User: What surface does this nanobody cover on its target, a DUF1311 domain-containing protein from Pseudomonadota?

Target: MTAALVGGTALAAEPSGPSFSCARVEPGGIERMICTDPALSALDRKLAGVYGEAARKVKNEHPPSLKAEQRGWIKGRNDCWKAADQRACVEEQYRLRIAELQARYRLVPAIGPVRFACDGHAANALTATFFETDPPTMIAERGDAVSLMIGQPAASGARYQGRNESFWEHQGEARVTWGYGAPEMTCRKAP

Starting nanobody: QVQLVESGGGLVQPGGSLRLSCAASGFTSSMRPMGWYRQAPGKQRELVARFLHSLLTTYADSVKGRFTISGDNAKNTVYLQMNSLKPEDTAVYYCNARKPSLGGVSGLADYWGQGTQVTVSS

Computed backbone of the complex, before any changes:
Amino acid sequence: MTAALVGGTALAAEPSGPSFSCARVEPGGIERMICTDPALSALDRKLAGVYGEAARKVKNEHPPSLKAEQRGWIKGRNDCWKAADQRACVEEQYRLRIAELQARYRLVPAIGPVRFACDGHAANALTATFFETDPPTMIAERGDAVSLMIGQPAASGARYQGRNESFWEHQGEARVTWGYGAPEMTCRKAP
Amino acid sequence: QVQLVESGGGLVQPGGSLRLSCAASGFTSSMRPMGWYRQAPGKQRELVARFLHSLLTTYADSVKGRFTISGDNAKNTVYLQMNSLKPEDTAVYYCNARKPSLGGVSGLADYWGQGTQVTVSS
Repeated sequence: MTAALVGGTALAAEPSGPSFSCARVEPGGIERMICTDPALSALDRKLAGVYGEAARKVKNEHPPSLKAEQRGWIKGRNDCWKAADQRACVEEQYRLRIAELQARYRLVPAIGPVRFACDGHAANALTATFFETDPPTMIAERGDAVSLMIGQPAASGARYQGRNESFWEHQGEARVTWGYGAPEMTCRKAP
Repeated sequence: QVQLVESGGGLVQPGGSLRLSCAASGFTSSMRPMGWYRQAPGKQRELVARFLHSLLTTYADSVKGRFTISGDNAKNTVYLQMNSLKPEDTAVYYCNARKPSLGGVSGLADYWGQGTQVTVSS
């Protein structure tokens, strides 16, 4: 007696859900949207992989912050219920977080570093590294301070925006603000 | 649908100049590294110049001082000004751009134009 085998692609099943369990997600919530949208599920799986690589790189980080930041990020993602276009909000949150982790933990190709002298003073220095992320990102360092900045649309040149910092390249110069309420500096590439 | 369209190639005498253009479409971001590569018959494709913005450009040693890459990120266009051309610059010139992909942690997909022929000959 030969039993027919139910074979086929089930043995090599394609990824189809997010990295978290969908069994107990709230009906009508943001997590349900992610679970039922293949494109959002794919972004979640990508972020889980990126987060995993970042976590492996920082096992000895002091102070340890990655796990707590990720929990906060999840809460912020779920606040997309407040947005006029909830799906676009969720998609953007994933894109931004993936790019942030890729840049901060050097998971993608880096371009630079490039050194700058600001306002004509070599002691007023800034170092910038650029990353092949989507959206584009950069990390600027000034003294002991570090700013991760996200690329922005611009009519000309290249513009990046951090929490309280901005960097705008135009025709061989960079216009930089560093900190809340700080005056704009003109920075030029140092030899 | 991602497309890269090169133009500006042609036949020129040694010492002459040409300006190549590459227009990109189908990308969701207007700011990405773009570049020019070239391939001579029987040789591997090699980097000529790469542009992110005016503060971050890269050149092959063989073209430094003669070639200038520039771009307009708002128009998704990169240019290569080629001066003091030599017979050894003869090649098909390809425009390149990369787009992040969902594959892997650091996945990037390369896109290439069809190429434009540059011939430097007396």

Model: It covers strands rich in aromatic side chains, acidic loops and a helical patch. CDR2 lies mainly on the strands, CDR1 meets strands and loops, and CDR3 reaches across the loops to the helices. All structures and outcomes here are computed predictions, not measurements. Numbering is sequential along each chain, with no antibody scheme. Each candidate is compared with the reference, the best design so far.

User: Binder Leu52 rests on target Phe130. What does Leu52→Arg do?

Model: Predicted binding is greatly reduced, and no reliable pose emerges. A long, charged side chain probably fits poorly where leucine covers an aromatic ring.

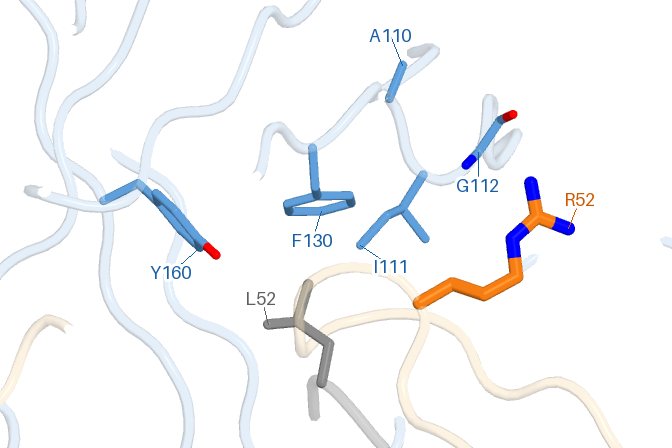
Leu52→Arg laid onto the reference pose, with the old side chain gray, the new one orange and target residues, including Ile111 and Phe130, blue. Here and below, any dashes link polar atoms that lie close in one sampled model; the description keeps to bonds found in a majority of the models.

User: In CDR3, Val105 touches target Val50, Glu53 and Leu107, and its backbone hydrogen-bonds to Gln102. How about Val105→Leu?

Model: That candidate ranks lower. Its placement is uncertain, so it is only an inference that leucine is too long to sit against the helices.

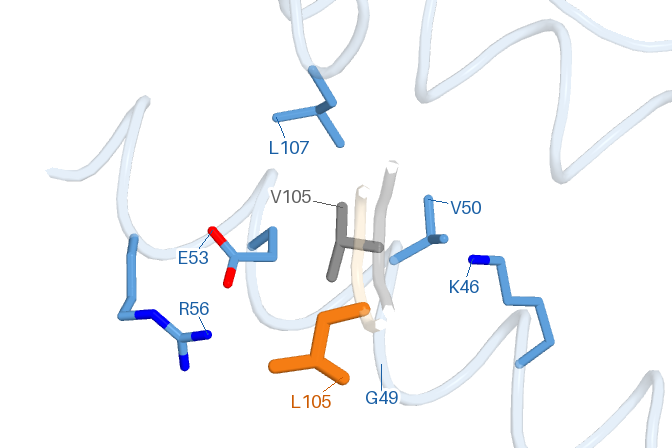
Val105→Leu beside target Val50, Glu53 and Leu107.

User: And Leu56→Val, where the CDR2 leucine lies against target Ile111 and Phe130?

Model: Predicted affinity rises, and this becomes the reference. Valine keeps both partners, while binder Leu55 gains contact with target Phe167 and Glu173. The shorter side chain may let the loop settle closer.

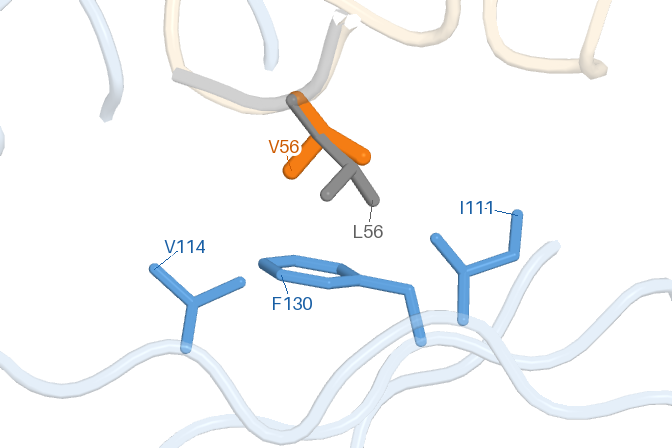
Leu56→Val with target Ile111, Val114 and Phe130.

User: Binder Thr57 has no lasting contact with the target. What happens with Thr57→Gln?

Model: A weaker binder is expected. Glutamine only grazes target Lys189, and binder Leu55 loses its packing and backbone hydrogen bond to that lysine. This loss seems to outweigh new contacts from binder Leu52 and Val56 to target Ile111 and Val114, respectively.

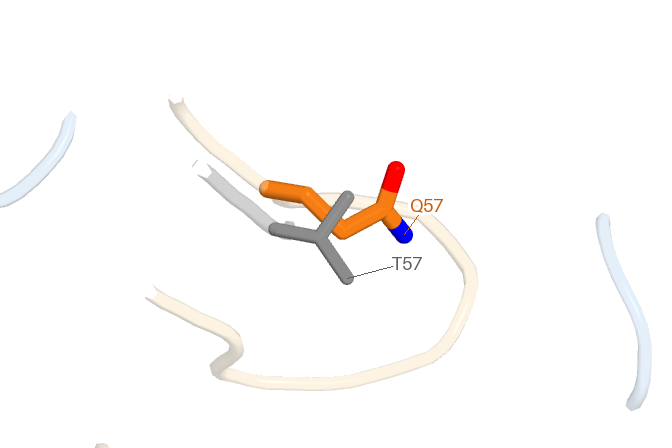
Thr57→Gln, with no target residue near enough to draw.

User: Its neighbor Thr58 also lacks a steady partner. How does Thr58→Lys fare?

Model: It ranks far lower. Lysine finds no partner either, and binder Asn73 loses a hydrogen bond to the backbone of target Gly157. The contacts do not readily explain so large a drop.

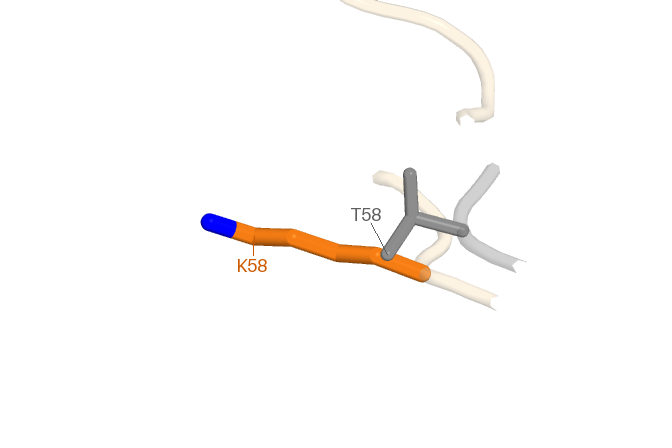
Thr58→Lys, with no target residue within drawing range.

User: In this reference, binder Val105 touches target Gly49, Val50, Glu53 and Leu107, with backbone bonds to Lys46 and Gln102. What does Val105→Leu do here?

Model: Predicted affinity falls again. Of those contacts, only the bond to target Lys46 survives, suggesting that the extra carbon pushes this part of CDR3 off the helices.

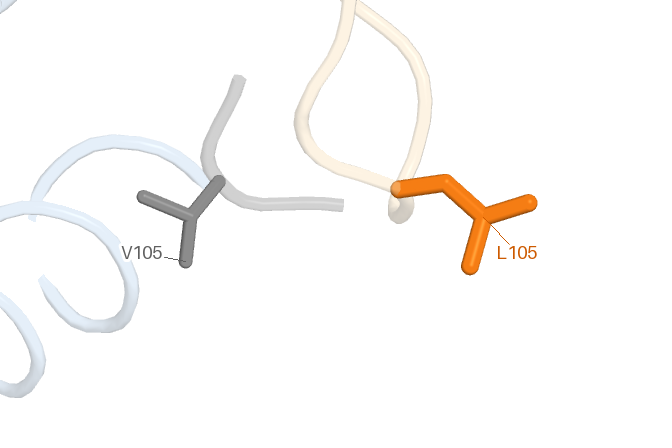
Val105→Leu with the old binder laid onto the new pose and no target residue close enough to show.

User: CDR1's Pro33 sits against target Ile111 and Glu132. What about Pro33→Arg?

Model: The mutation is predicted to be highly damaging, and the nanobody cannot be placed with confidence. Arginine can pair with glutamate in principle, but its bulk, or the loss of proline's rigidity, may matter more here.

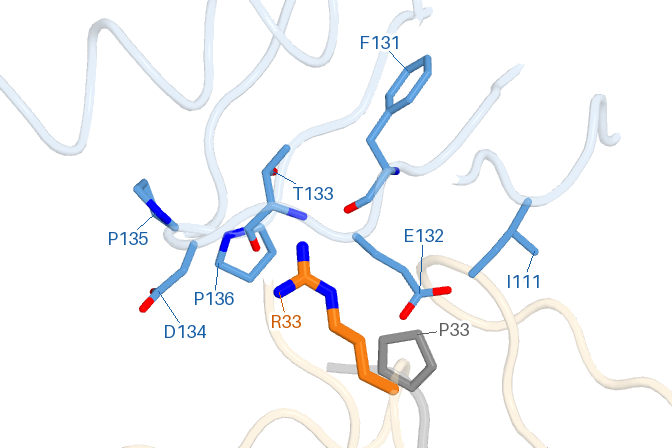
Pro33→Arg laid onto the reference pose near target Ile111, Glu132 and Asp134.

User: Binder Leu55 nestles among target Phe116, Phe167, Glu169, Gly172, Glu173, Ala174 and Lys189. How does Leu55→Asn compare?

Model: It is expected to be a much weaker binder. There is no dependable pose to inspect, but a polar amide is probably a poor substitute for leucine against aromatic rings, where it would shed water with little in return.

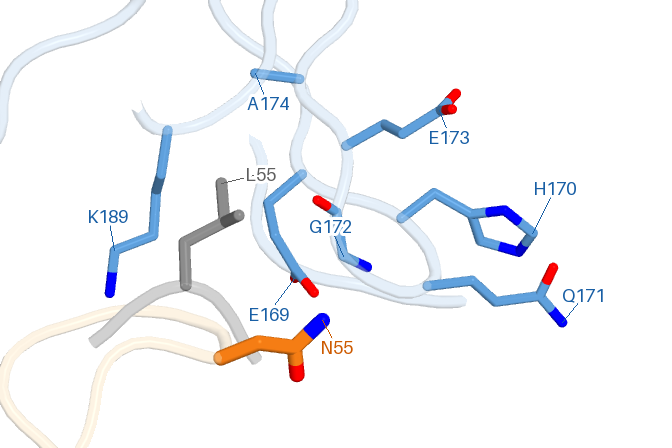
Leu55→Asn laid onto the reference pose beside target Glu169, Gly172, Ala174 and Lys189.

User: Met31 in CDR1 contacts target Pro136, Gly151, Ala158 and Tyr160. What follows from Met31→Pro?

Model: Predicted binding is improved, so the reference now carries Pro31 and Val56. Proline keeps those partners except Gly151, while hydrogen bonds from binder Thr28 to target Asp134 and binder Asn73 to target Gly157 disappear. Contacts alone do not explain the gain; proline may hold the loop in a suitable shape.

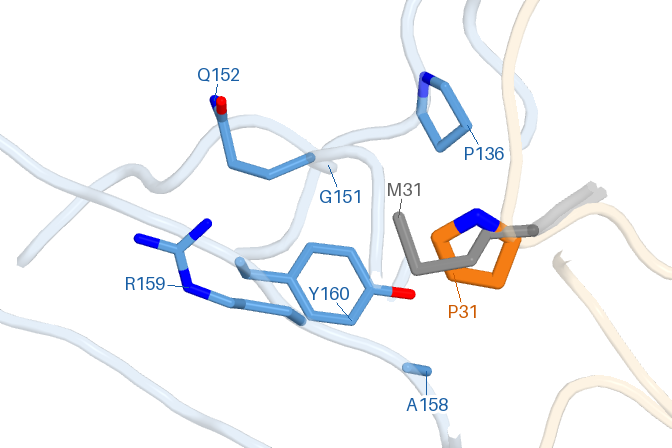
Met31→Pro with target Pro136, Gly151, Ala158 and Tyr160.

User: Binder His53 lies against target Phe130, Ala158 and Glu169. What is the effect of His53→Phe?

Model: Predicted affinity falls sharply, leaving no trustworthy pose. Phenylalanine is aromatic too, but lacks the ring nitrogens that may suit a site bordered by glutamate.

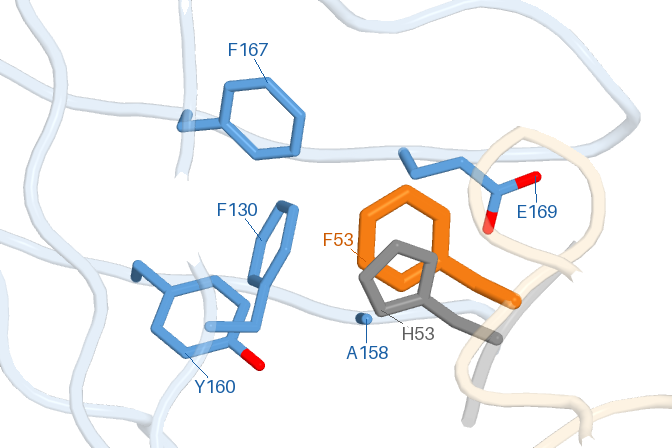
His53→Phe among target Phe130, Ala158, Phe167 and Glu169.

User: Binder Val56 now touches just target Phe130. And Val56→Phe?

Model: This candidate ranks much lower. The ring meets target Ile111 and Val114 instead of Phe130, and binder Leu55 loses target Phe167. With valine also ahead of leucine, it appears that bulk here keeps the neighboring residue from seating fully.

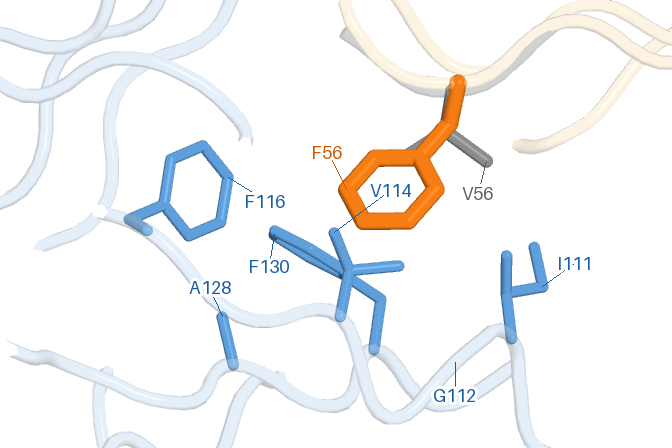
Val56→Phe near target Ile111, Val114 and Phe130.

User: Binder Arg50 only brushes target Glu132. What does Arg50→Val change?

Model: Predicted binding is strongly reduced. Valine makes no steady contact, binder Val105 loses its backbone bond to target Lys46, and binder Leu108 leaves target Pro109. Added packing on target Ile111, Val114 and Glu132 does not compensate. Arginine's charge may complement the glutamate even without close contact.

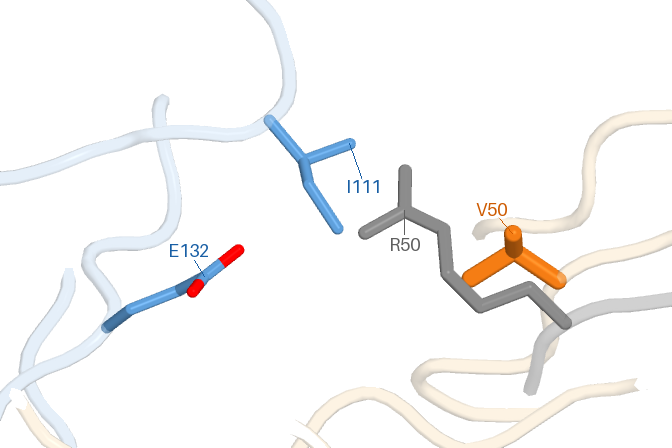
Arg50→Val with target Ile111 and Glu132.

User: What about Leu55→Phe, in the pocket that includes target Phe116, Phe167 and Ala174?

Model: It is predicted to be tolerated, ranking about the same, so the reference keeps leucine. Phenylalanine retains the same packing and the backbone bond to target Lys189, while binder Val56 regains target Ile111. Set beside asparagine, this suggests that hydrophobic bulk matters more than exact shape.

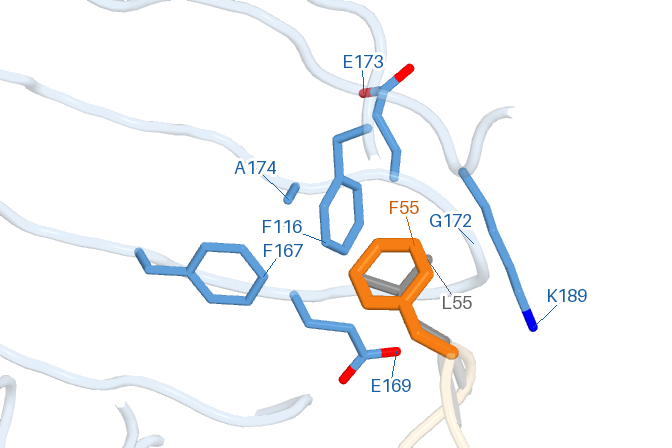
Leu55→Phe among target Phe116, Phe167, Ala174 and Lys189.

User: Binder Val105 currently rests on target Gly49, Val50 and Glu53, with backbone bonds to Lys46 and Gln102. How does Val105→Pro do?

Model: It ranks higher and joins Pro31 and Val56 in the reference. Proline keeps the packing and the Gln102 bond, though binder positions 104 and 105 lose their backbone bonds to target Lys46. Binder Ser106 gains a hydrogen bond to target Gln102 and contact with Leu107. The compact ring probably fits where leucine does not, and may orient the serine.

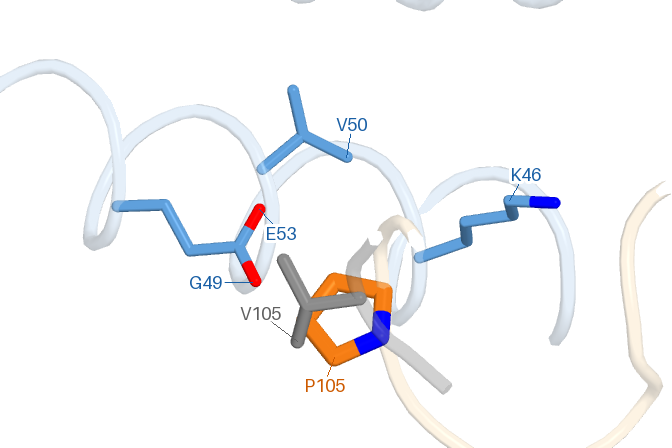
Val105→Pro against target Lys46, Gly49, Val50 and Glu53.

User: Binder His53 still meets target Phe130, Ala158 and Glu169. What does His53→Phe do on this reference?

Model: Once more, it is predicted to be very damaging. Phenylalanine touches the same residues, but binder Ser54 loses its backbone bond to target Glu169, and binder Leu55 loses target Ala174. The larger, nonpolar ring seems to disturb the adjoining stretch of CDR2.

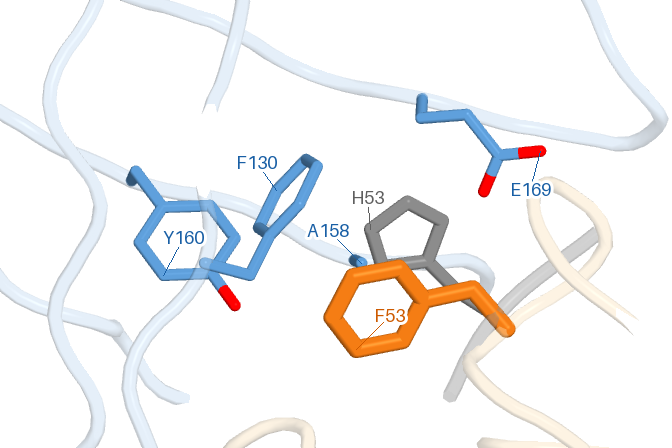
His53→Phe beside target Phe130, Ala158, Tyr160 and Glu169.

User: Binder Pro31 touches target Pro136, Ala158 and Tyr160. What does the reversal Pro31→Met give?

Model: Predicted affinity falls. Methionine recovers target Gly151, binder Thr28 bonds to target Asp134 again, and binder Leu102 and Gly104 contact target Lys46. However, binder Ser106 loses its hydrogen bonds to target Glu53 and Gln102 and its contact with Leu107. Proline in CDR1 may therefore influence how CDR3 sits.

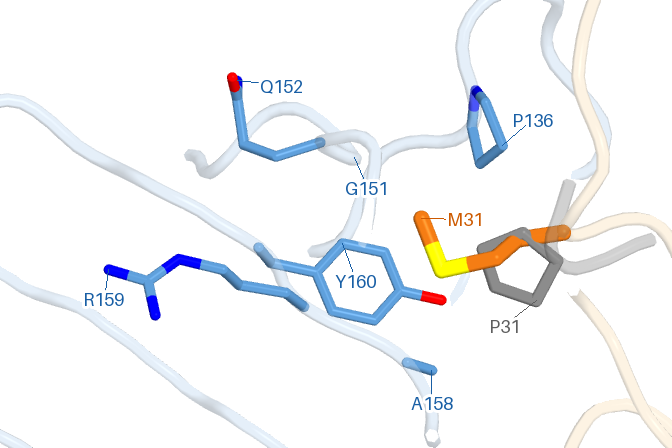
Pro31→Met near target Pro136, Gly151, Ala158 and Tyr160.

User: And Ser106→Gly, given that this serine bonds to target Glu53 and Gln102 and touches Leu107?

Model: The candidate is expected to be a weaker binder. Glycine merely skims target Lys46, Gln102, Leu107 and Val108, although binder Leu102 gains packing on that lysine. Losing the hydroxyl and loosening the backbone are the likely costs.

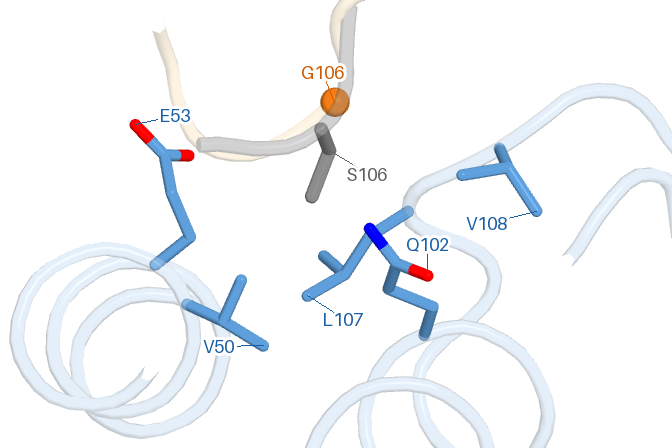
Ser106→Gly with target Glu53, Gln102, Leu107 and Val108.

User: Which design ranks highest overall?

Model: The one combining Met31→Pro, Leu56→Val and Val105→Pro. It ranks far higher than the starting nanobody, and its interface is predicted with confidence.

Final nanobody: QVQLVESGGGLVQPGGSLRLSCAASGFTSSPRPMGWYRQAPGKQRELVARFLHSLVTTYADSVKGRFTISGDNAKNTVYLQMNSLKPEDTAVYYCNARKPSLGGPSGLADYWGQGTQVTVSS

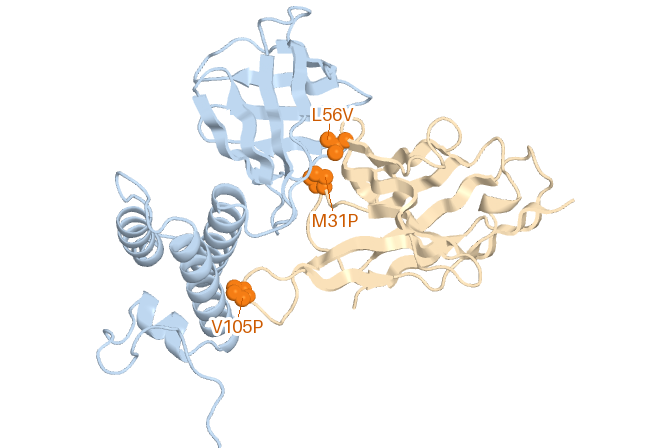
The final complex, with the target pale blue, the binder pale orange and side chains that differ from the start as orange spheres.

User: What does this target want from a binder?

Model: The predictions favor a closely fitted CDR2 on the target's strands. Binder Leu52, His53 and a small hydrophobic Val56 gather around target Phe130. Leucine or phenylalanine at binder position 55 fills the site by target Phe116 and Phe167, while binder Ser54, never varied, hydrogen-bonds to target Glu169 and Gly172.

Positive charge appears to suit target Glu132, which forms salt bridges with binder Arg50 and Arg98 in the final model. Proline is favored at binder position 31, against target Pro136 and Tyr160, and at 105, against the helices, where binder Ser106 offers hydrogen bonds to target Glu53 and Gln102.

On the binder, the predictions argue against arginine at 33 or 52, phenylalanine at 53, a small polar residue at 55, extra bulk at 56 or 105, and removing the side chain chemistry of Arg50 or Ser106. They also favor keeping Thr57 and Thr58 over the longer replacements tried, even though neither threonine steadily touches the target.